Student: The target is a DUF4327 domain-containing protein from Microcystis: MTKQAVAHPMVKFQRKASKWIDAKVVKPSDSIWKLALLYGDEWAYWKQELLDFGFSMQDPLSEVVAVEAWDEE

The starting antibody Fv is: VH: QVQLKESGPGLVAPSQSLSITCTVSGFSLTDYSVHWVRQPPGKGLEWLGVIFASGYAAYNSALMSRLSINRDNSKSQVFLKLNSLQTDDTAIYYCARVSWIGEAMSVYWGQGTLVTVSA VL: DIQMTQSPASLSASVGETVTITCRASENIKDRLAWYQHKQGKSPQLLVYNANNLEEGVPSRFSGSGSGTQFSLKINSLQPEDFGSYYCQHHFNGRRTFGGGTKLEIK

Tutor: All structures and binding outcomes here are computed predictions, not measurements.

Student: Numbering each chain sequentially, is heavy-chain Y56N a stronger binder than the start?

Tutor: No, it is predicted to be far weaker. In CDR-H2, Tyr56 lies against target Gln4, Val6, His8, Pro9 and Asp71, and hydrogen-bonds to Asp71. Asparagine is probably too small to span that patch, and the mutant has no reliable placement.

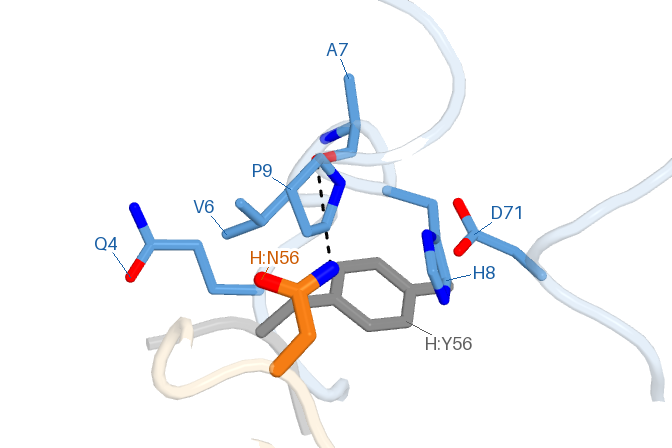
Heavy-chain Y56N, old side chain gray and new orange, with target Gln4, Val6, His8, Pro9 and Asp71 in blue. Here and below, any dashes link polar atoms that lie close in one sampled model; the description keeps to bonds found in a majority of the models.

Student: Does light-chain N93L improve binding?

Tutor: Yes, an improvement is predicted. Asn93 in CDR-L3 only grazes target Phe53. Leucine packs against target Phe55 and forms a backbone hydrogen bond with Phe53, suggesting this aromatic patch prefers a hydrophobic partner. Heavy-chain Glu103 gains contact with target Leu51, while light-chain Gly94 loses its backbone bond to target Asp52. This mutant becomes the working design.

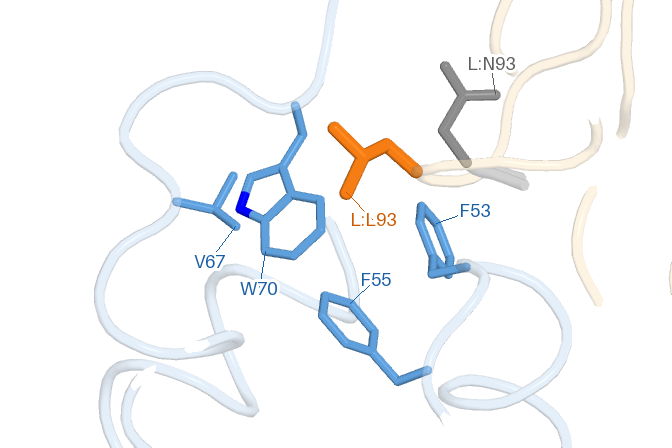
Light-chain N93L with target Phe53, Phe55, Val67 and Trp70.

Student: Can I order heavy-chain G55A without worrying about losing binding?

Tutor: No, predicted binding drops. Gly55 in CDR-H2 brushes target Val6, and alanine merely brushes Gln4 as well, so contacts don't explain the loss. The loop may need glycine's backbone freedom.

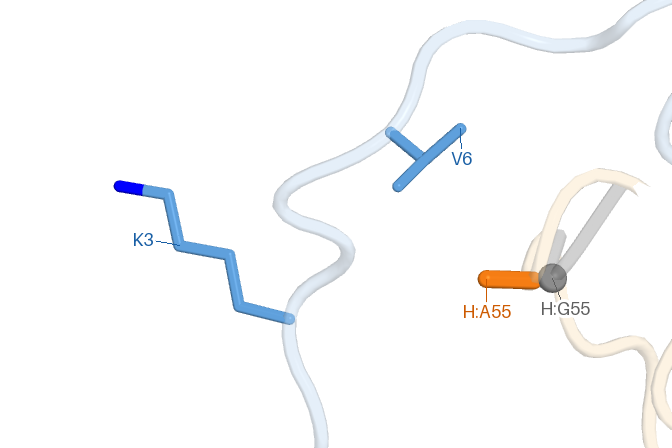
Heavy-chain G55A with target Lys3 and Val6.

Student: How would binding shift with heavy-chain Y56S?

Tutor: It is expected to weaken sharply. Serine has neither the ring that covers target Val6, His8 and Pro9 nor tyrosine's reach toward Asp71. As with asparagine, no convincing complex emerges.

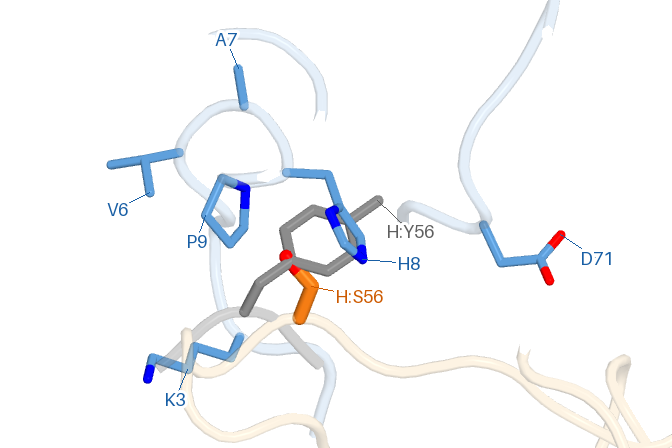
Heavy-chain Y56S with target Val6, His8, Pro9 and Asp71.

Student: Is heavy-chain W100I + light-chain H91N stronger than the working design?

Tutor: No, it is modelled as weaker. In CDR-H3, isoleucine keeps Trp100's backbone bond to target Gln48 and its packing against Leu51, but loses the hydrogen bond to Asp52. In CDR-L3, His91 skims target Gly54, whereas asparagine bonds to the target's Asp52 backbone. Heavy-chain Ser99 gains hydrogen bonds, while heavy-chain Phe52 and Glu103 lose some packing. This pair alone cannot assign blame, and neither substitution is kept.

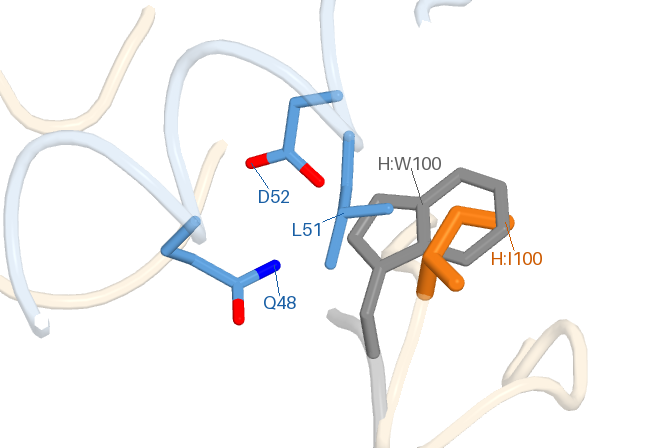
Heavy-chain W100I with target Gln48, Leu51 and Asp52.

Student: Does heavy-chain A53I + light-chain F92K represent an improvement?

Tutor: Yes, computed binding improves, and both join the working design. In CDR-H2, Ala53 hardly reaches target Tyr45 and Glu49, while isoleucine packs against both. In CDR-L3, Phe92 grazes target Phe53 and Gly54, and lysine makes no lasting contact. Light-chain Leu93 also gains target Trp70. Better filling by isoleucine is a plausible cause, but neither substitution is tested alone.

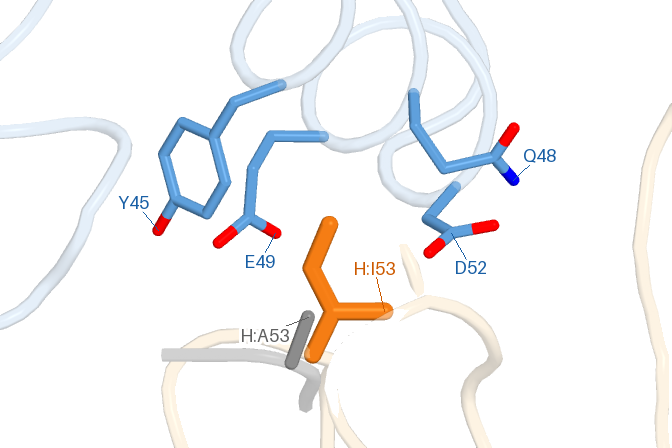
Heavy-chain A53I with target Tyr45, Gln48, Glu49 and Asp52.

Student: Can I order heavy-chain W100L + light-chain G94K without risking binding?

Tutor: No, expect a steep drop. Trp100 rests on target Leu51 and bonds to its backbone, while Gly94 in CDR-L3 makes a backbone bond with target Phe53. The mutant cannot be placed with confidence. Losing the large ring or crowding the glycine site could each be responsible.

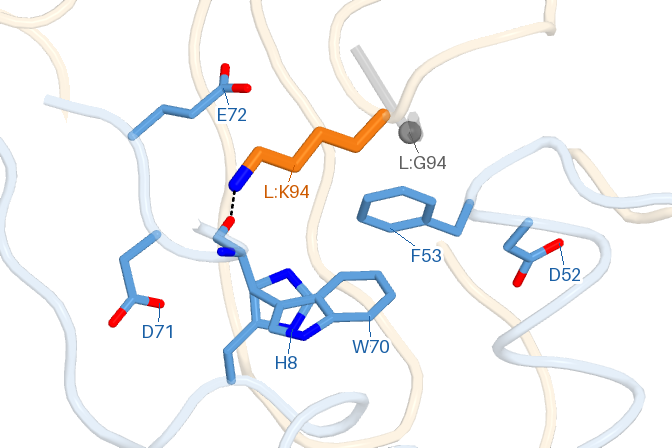
Light-chain G94K with target His8, Asp52, Phe53 and Trp70.

Student: What would heavy-chain S33R + A58N do to binding?

Tutor: It would weaken greatly, by prediction. Ser33 in CDR-H1 hydrogen-bonds to target Asp52, and Ala58 in CDR-H2 just reaches target Asp71. The mutant has no dependable binding geometry. Arginine may be too bulky despite its complementary charge, though the asparagine could also matter.

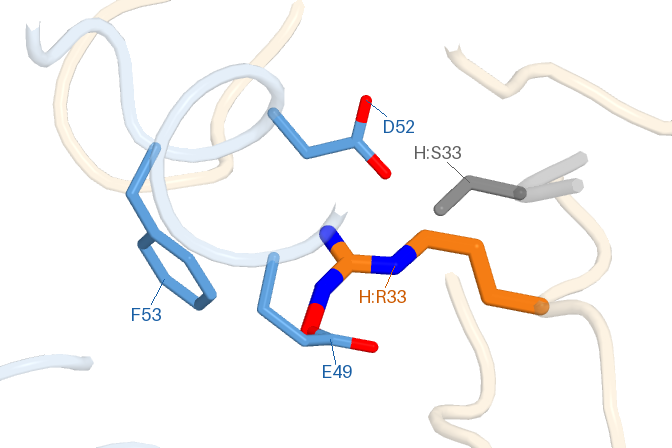
Heavy-chain S33R with target Glu49, Asp52 and Phe53.

Student: Is light-chain H91N alone stronger than the working design?

Tutor: Yes, it is predicted to be stronger, and it is carried forward. Histidine's glancing contact with target Gly54 gives way to an asparagine hydrogen bond with the target's Asp52 backbone. Light-chain Arg96 bonds there too, and light-chain Leu93 gains target Val67, although hydrogen bonds to target Leu51 and Glu72 are lost. This points to heavy-chain W100I as the earlier liability, though the background has since changed.

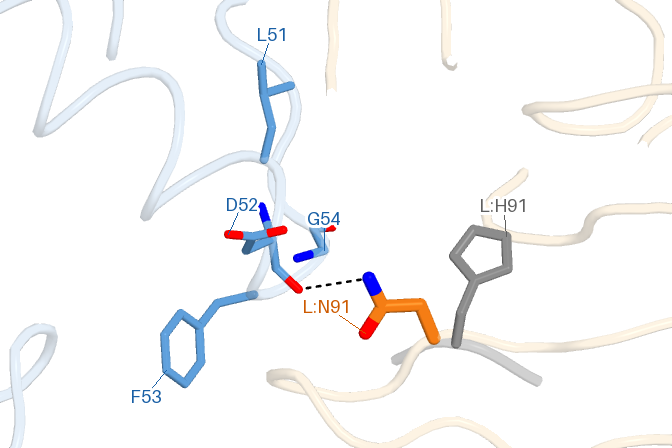
Light-chain H91N with target Leu51, Asp52, Phe53 and Gly54.

Student: Does heavy-chain F52L improve binding?

Tutor: No, the prediction is a regression. Phe52 in CDR-H2 sits against target Asp52 and Phe53. Leucine keeps Phe53 but trades Asp52 for target Pro9. Heavy-chain Ser54 loses its hydrogen bonds to target Glu49, and light-chain Leu93 leaves target Trp70. The ring's shape seems to matter beyond its hydrophobicity.

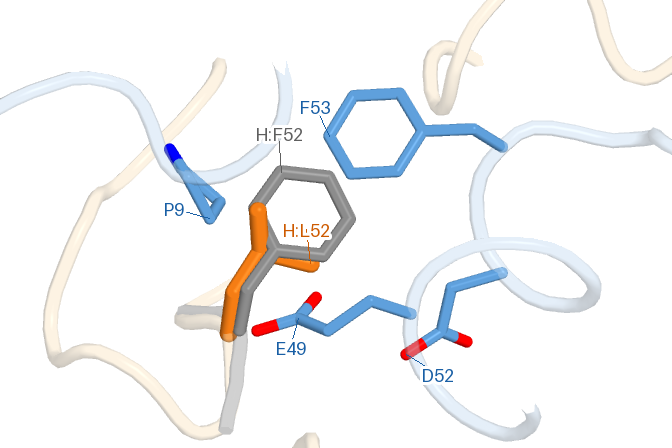
Heavy-chain F52L with target Pro9, Glu49, Asp52 and Phe53.

Student: Can I order heavy-chain S33R + light-chain G94S without losing binding?

Tutor: No, a large loss is expected, with no credible bound arrangement. In the working design, Ser33 bonds to target Asp52, and Gly94 lightly touches target Asp52 and Phe53. Both mutants containing S33R fare badly, which casts suspicion on arginine without clearing G94S.

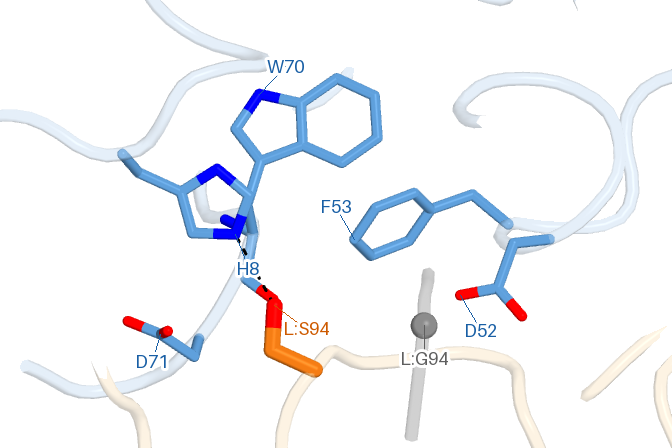
Light-chain G94S with target His8, Asp52, Phe53 and Trp70.

Student: How would binding shift if the antibody took on heavy-chain F52E?

Tutor: Modelled binding weakens severely. Glutamate still contacts target Phe53 and adds a hydrogen bond to His8, but gives up packing on Asp52 and sits near the target's Glu49. Heavy-chain Ser54 again loses its bonds to Glu49, and heavy-chain Tyr56 leaves target Val6. Charge repulsion probably compounds the loss of the ring.

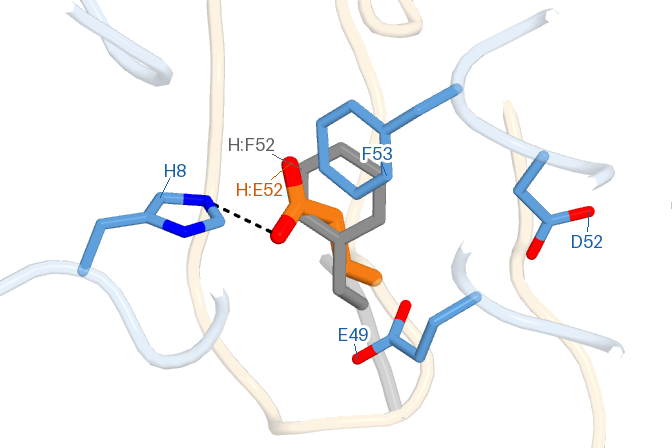
Heavy-chain F52E with target His8, Glu49, Asp52 and Phe53.

Student: Is light-chain G94I + R95Q a stronger binder?

Tutor: No, it is computed to be much weaker. Isoleucine packs against target Phe53, which glycine only grazes, but glutamine forfeits Arg95's salt bridge to target Asp71 and its contact with Glu72. Nearby in CDR-L3, Asn91 loses its bond to target Asp52 and Leu93 leaves target Phe55. Lost charge pairing and a disturbed loop may both contribute.

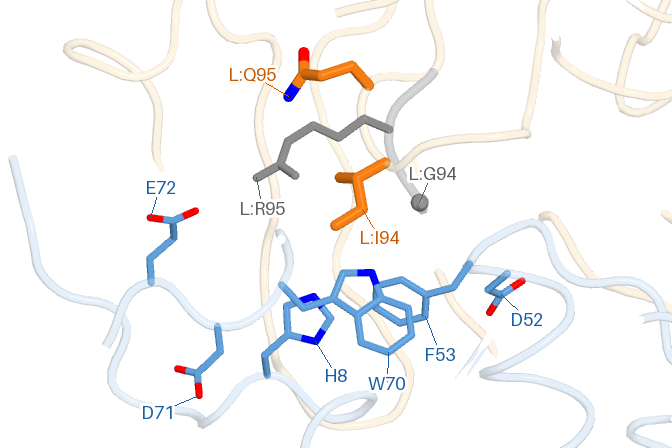
Light-chain G94I + R95Q with target Asp52, Phe53, Asp71 and Glu72.

Student: Is heavy-chain I53V + Y56G an improvement?

Tutor: No, a major regression is predicted. Valine retains isoleucine's contacts with target Tyr45 and Glu49, but glycine loses tyrosine's hold on target Val6, His8, Pro9 and Asp71. Heavy-chain Ser54 also loses its bonds to target Glu49. Given the earlier single substitutions, removing tyrosine is the likelier cause.

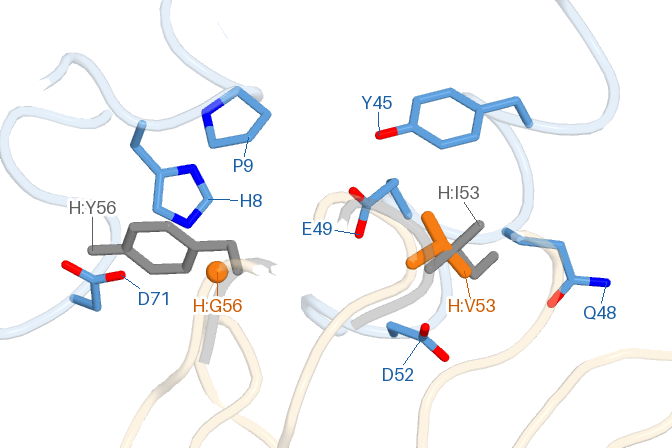
Heavy-chain I53V + Y56G with target His8, Pro9, Tyr45, Glu49 and Asp71.

Student: Can I order heavy-chain F52W + E103Q and count on keeping binding?

Tutor: No, predicted binding falls a long way. Tryptophan preserves phenylalanine's contacts with target Asp52 and Phe53. In CDR-H3, glutamine loses Glu103's packing against target Leu51 and Met57 and its hydrogen bond to Ser56. Heavy-chain Ser54 and light-chain Arg96 each lose a hydrogen bond too. The larger ring might displace its neighbours, but the two effects aren't separated.

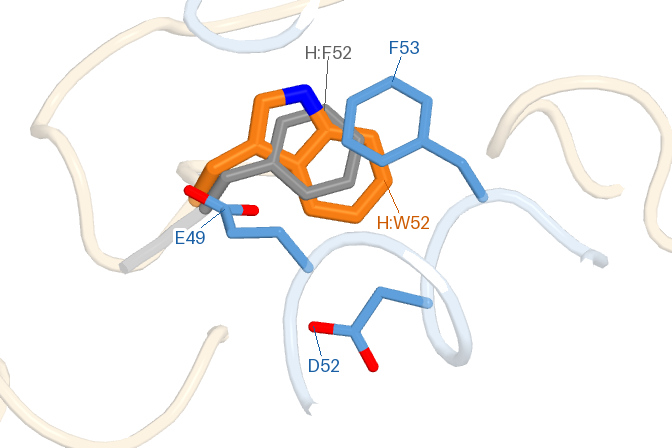
Heavy-chain F52W with target Glu49, Asp52 and Phe53.

Student: How would binding respond to heavy-chain S99D + E103Y?

Tutor: It is predicted to stay about level, so the working design stands. In CDR-H3, Ser99 skims target Gln48, while aspartate has no stable contact. Tyrosine gives up Glu103's contacts and only brushes target Trp33, and heavy-chain Trp100 loses its backbone bond to target Gln48. These losses don't explain the unchanged result, which suggests Glu103 is replaceable.

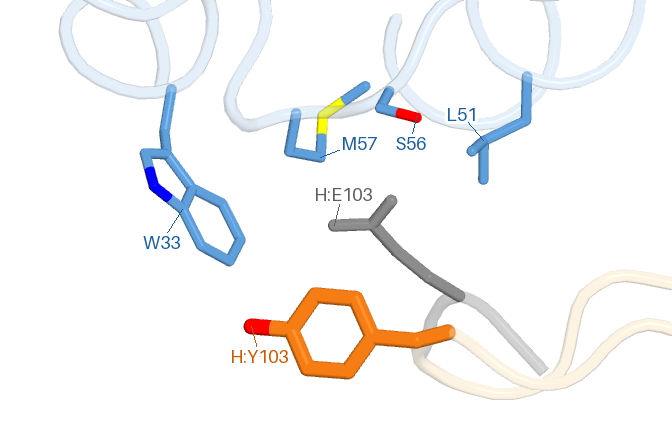
Heavy-chain E103Y with target Trp33, Leu51, Ser56 and Met57.

Student: Which design comes out best overall?

Tutor: The one carrying heavy-chain A53I and light-chain H91N + F92K + N93L, predicted to bind far better than the start, with a confidently modelled interface: VH: QVQLKESGPGLVAPSQSLSITCTVSGFSLTDYSVHWVRQPPGKGLEWLGVIFISGYAAYNSALMSRLSINRDNSKSQVFLKLNSLQTDDTAIYYCARVSWIGEAMSVYWGQGTLVTVSA VL: DIQMTQSPASLSASVGETVTITCRASENIKDRLAWYQHKQGKSPQLLVYNANNLEEGVPSRFSGSGSGTQFSLKINSLQPEDFGSYYCQHNKLGRRTFGGGTKLEIK

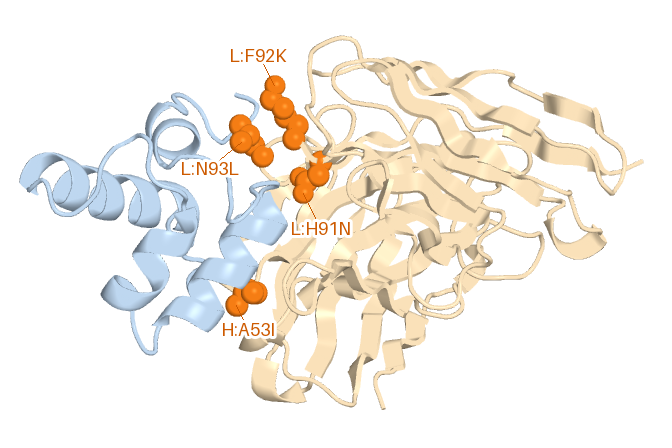
The final complex, target pale blue and antibody pale orange, with side chains that differ from the start as orange spheres.

Student: What does this target want from a binder?

Tutor: The predictions favor fitted hydrophobic side chains with hydrogen bonds around them. On the heavy chain, that means Tyr56 across target Val6, His8 and Pro9, Phe52 against target Phe53, and probably Trp100 on target Leu51 and Ile53 against target Tyr45 and Glu49. Light-chain Leu93 suits the patch of target Phe55, Val67 and Trp70.

Target Asp52 is a hydrogen-bonding hub, met by heavy-chain Ser33 and, at its backbone, light-chain Asn91 and Arg96. Other acidic residues pair with positive charges: light-chain Lys30 with target Asp59 and Glu63, light-chain Arg32 with target Asp59, and light-chain Arg95 with target Asp71, though none of these salt bridges is tested alone.

The predictions disfavor shrinking heavy-chain Tyr56, replacing heavy-chain Gly55, or exchanging heavy-chain Phe52, especially for an acid. Less certainly, since the evidence comes from paired substitutions, they argue against shrinking heavy-chain Trp100 or enlarging heavy-chain Ser33 or light-chain Gly94.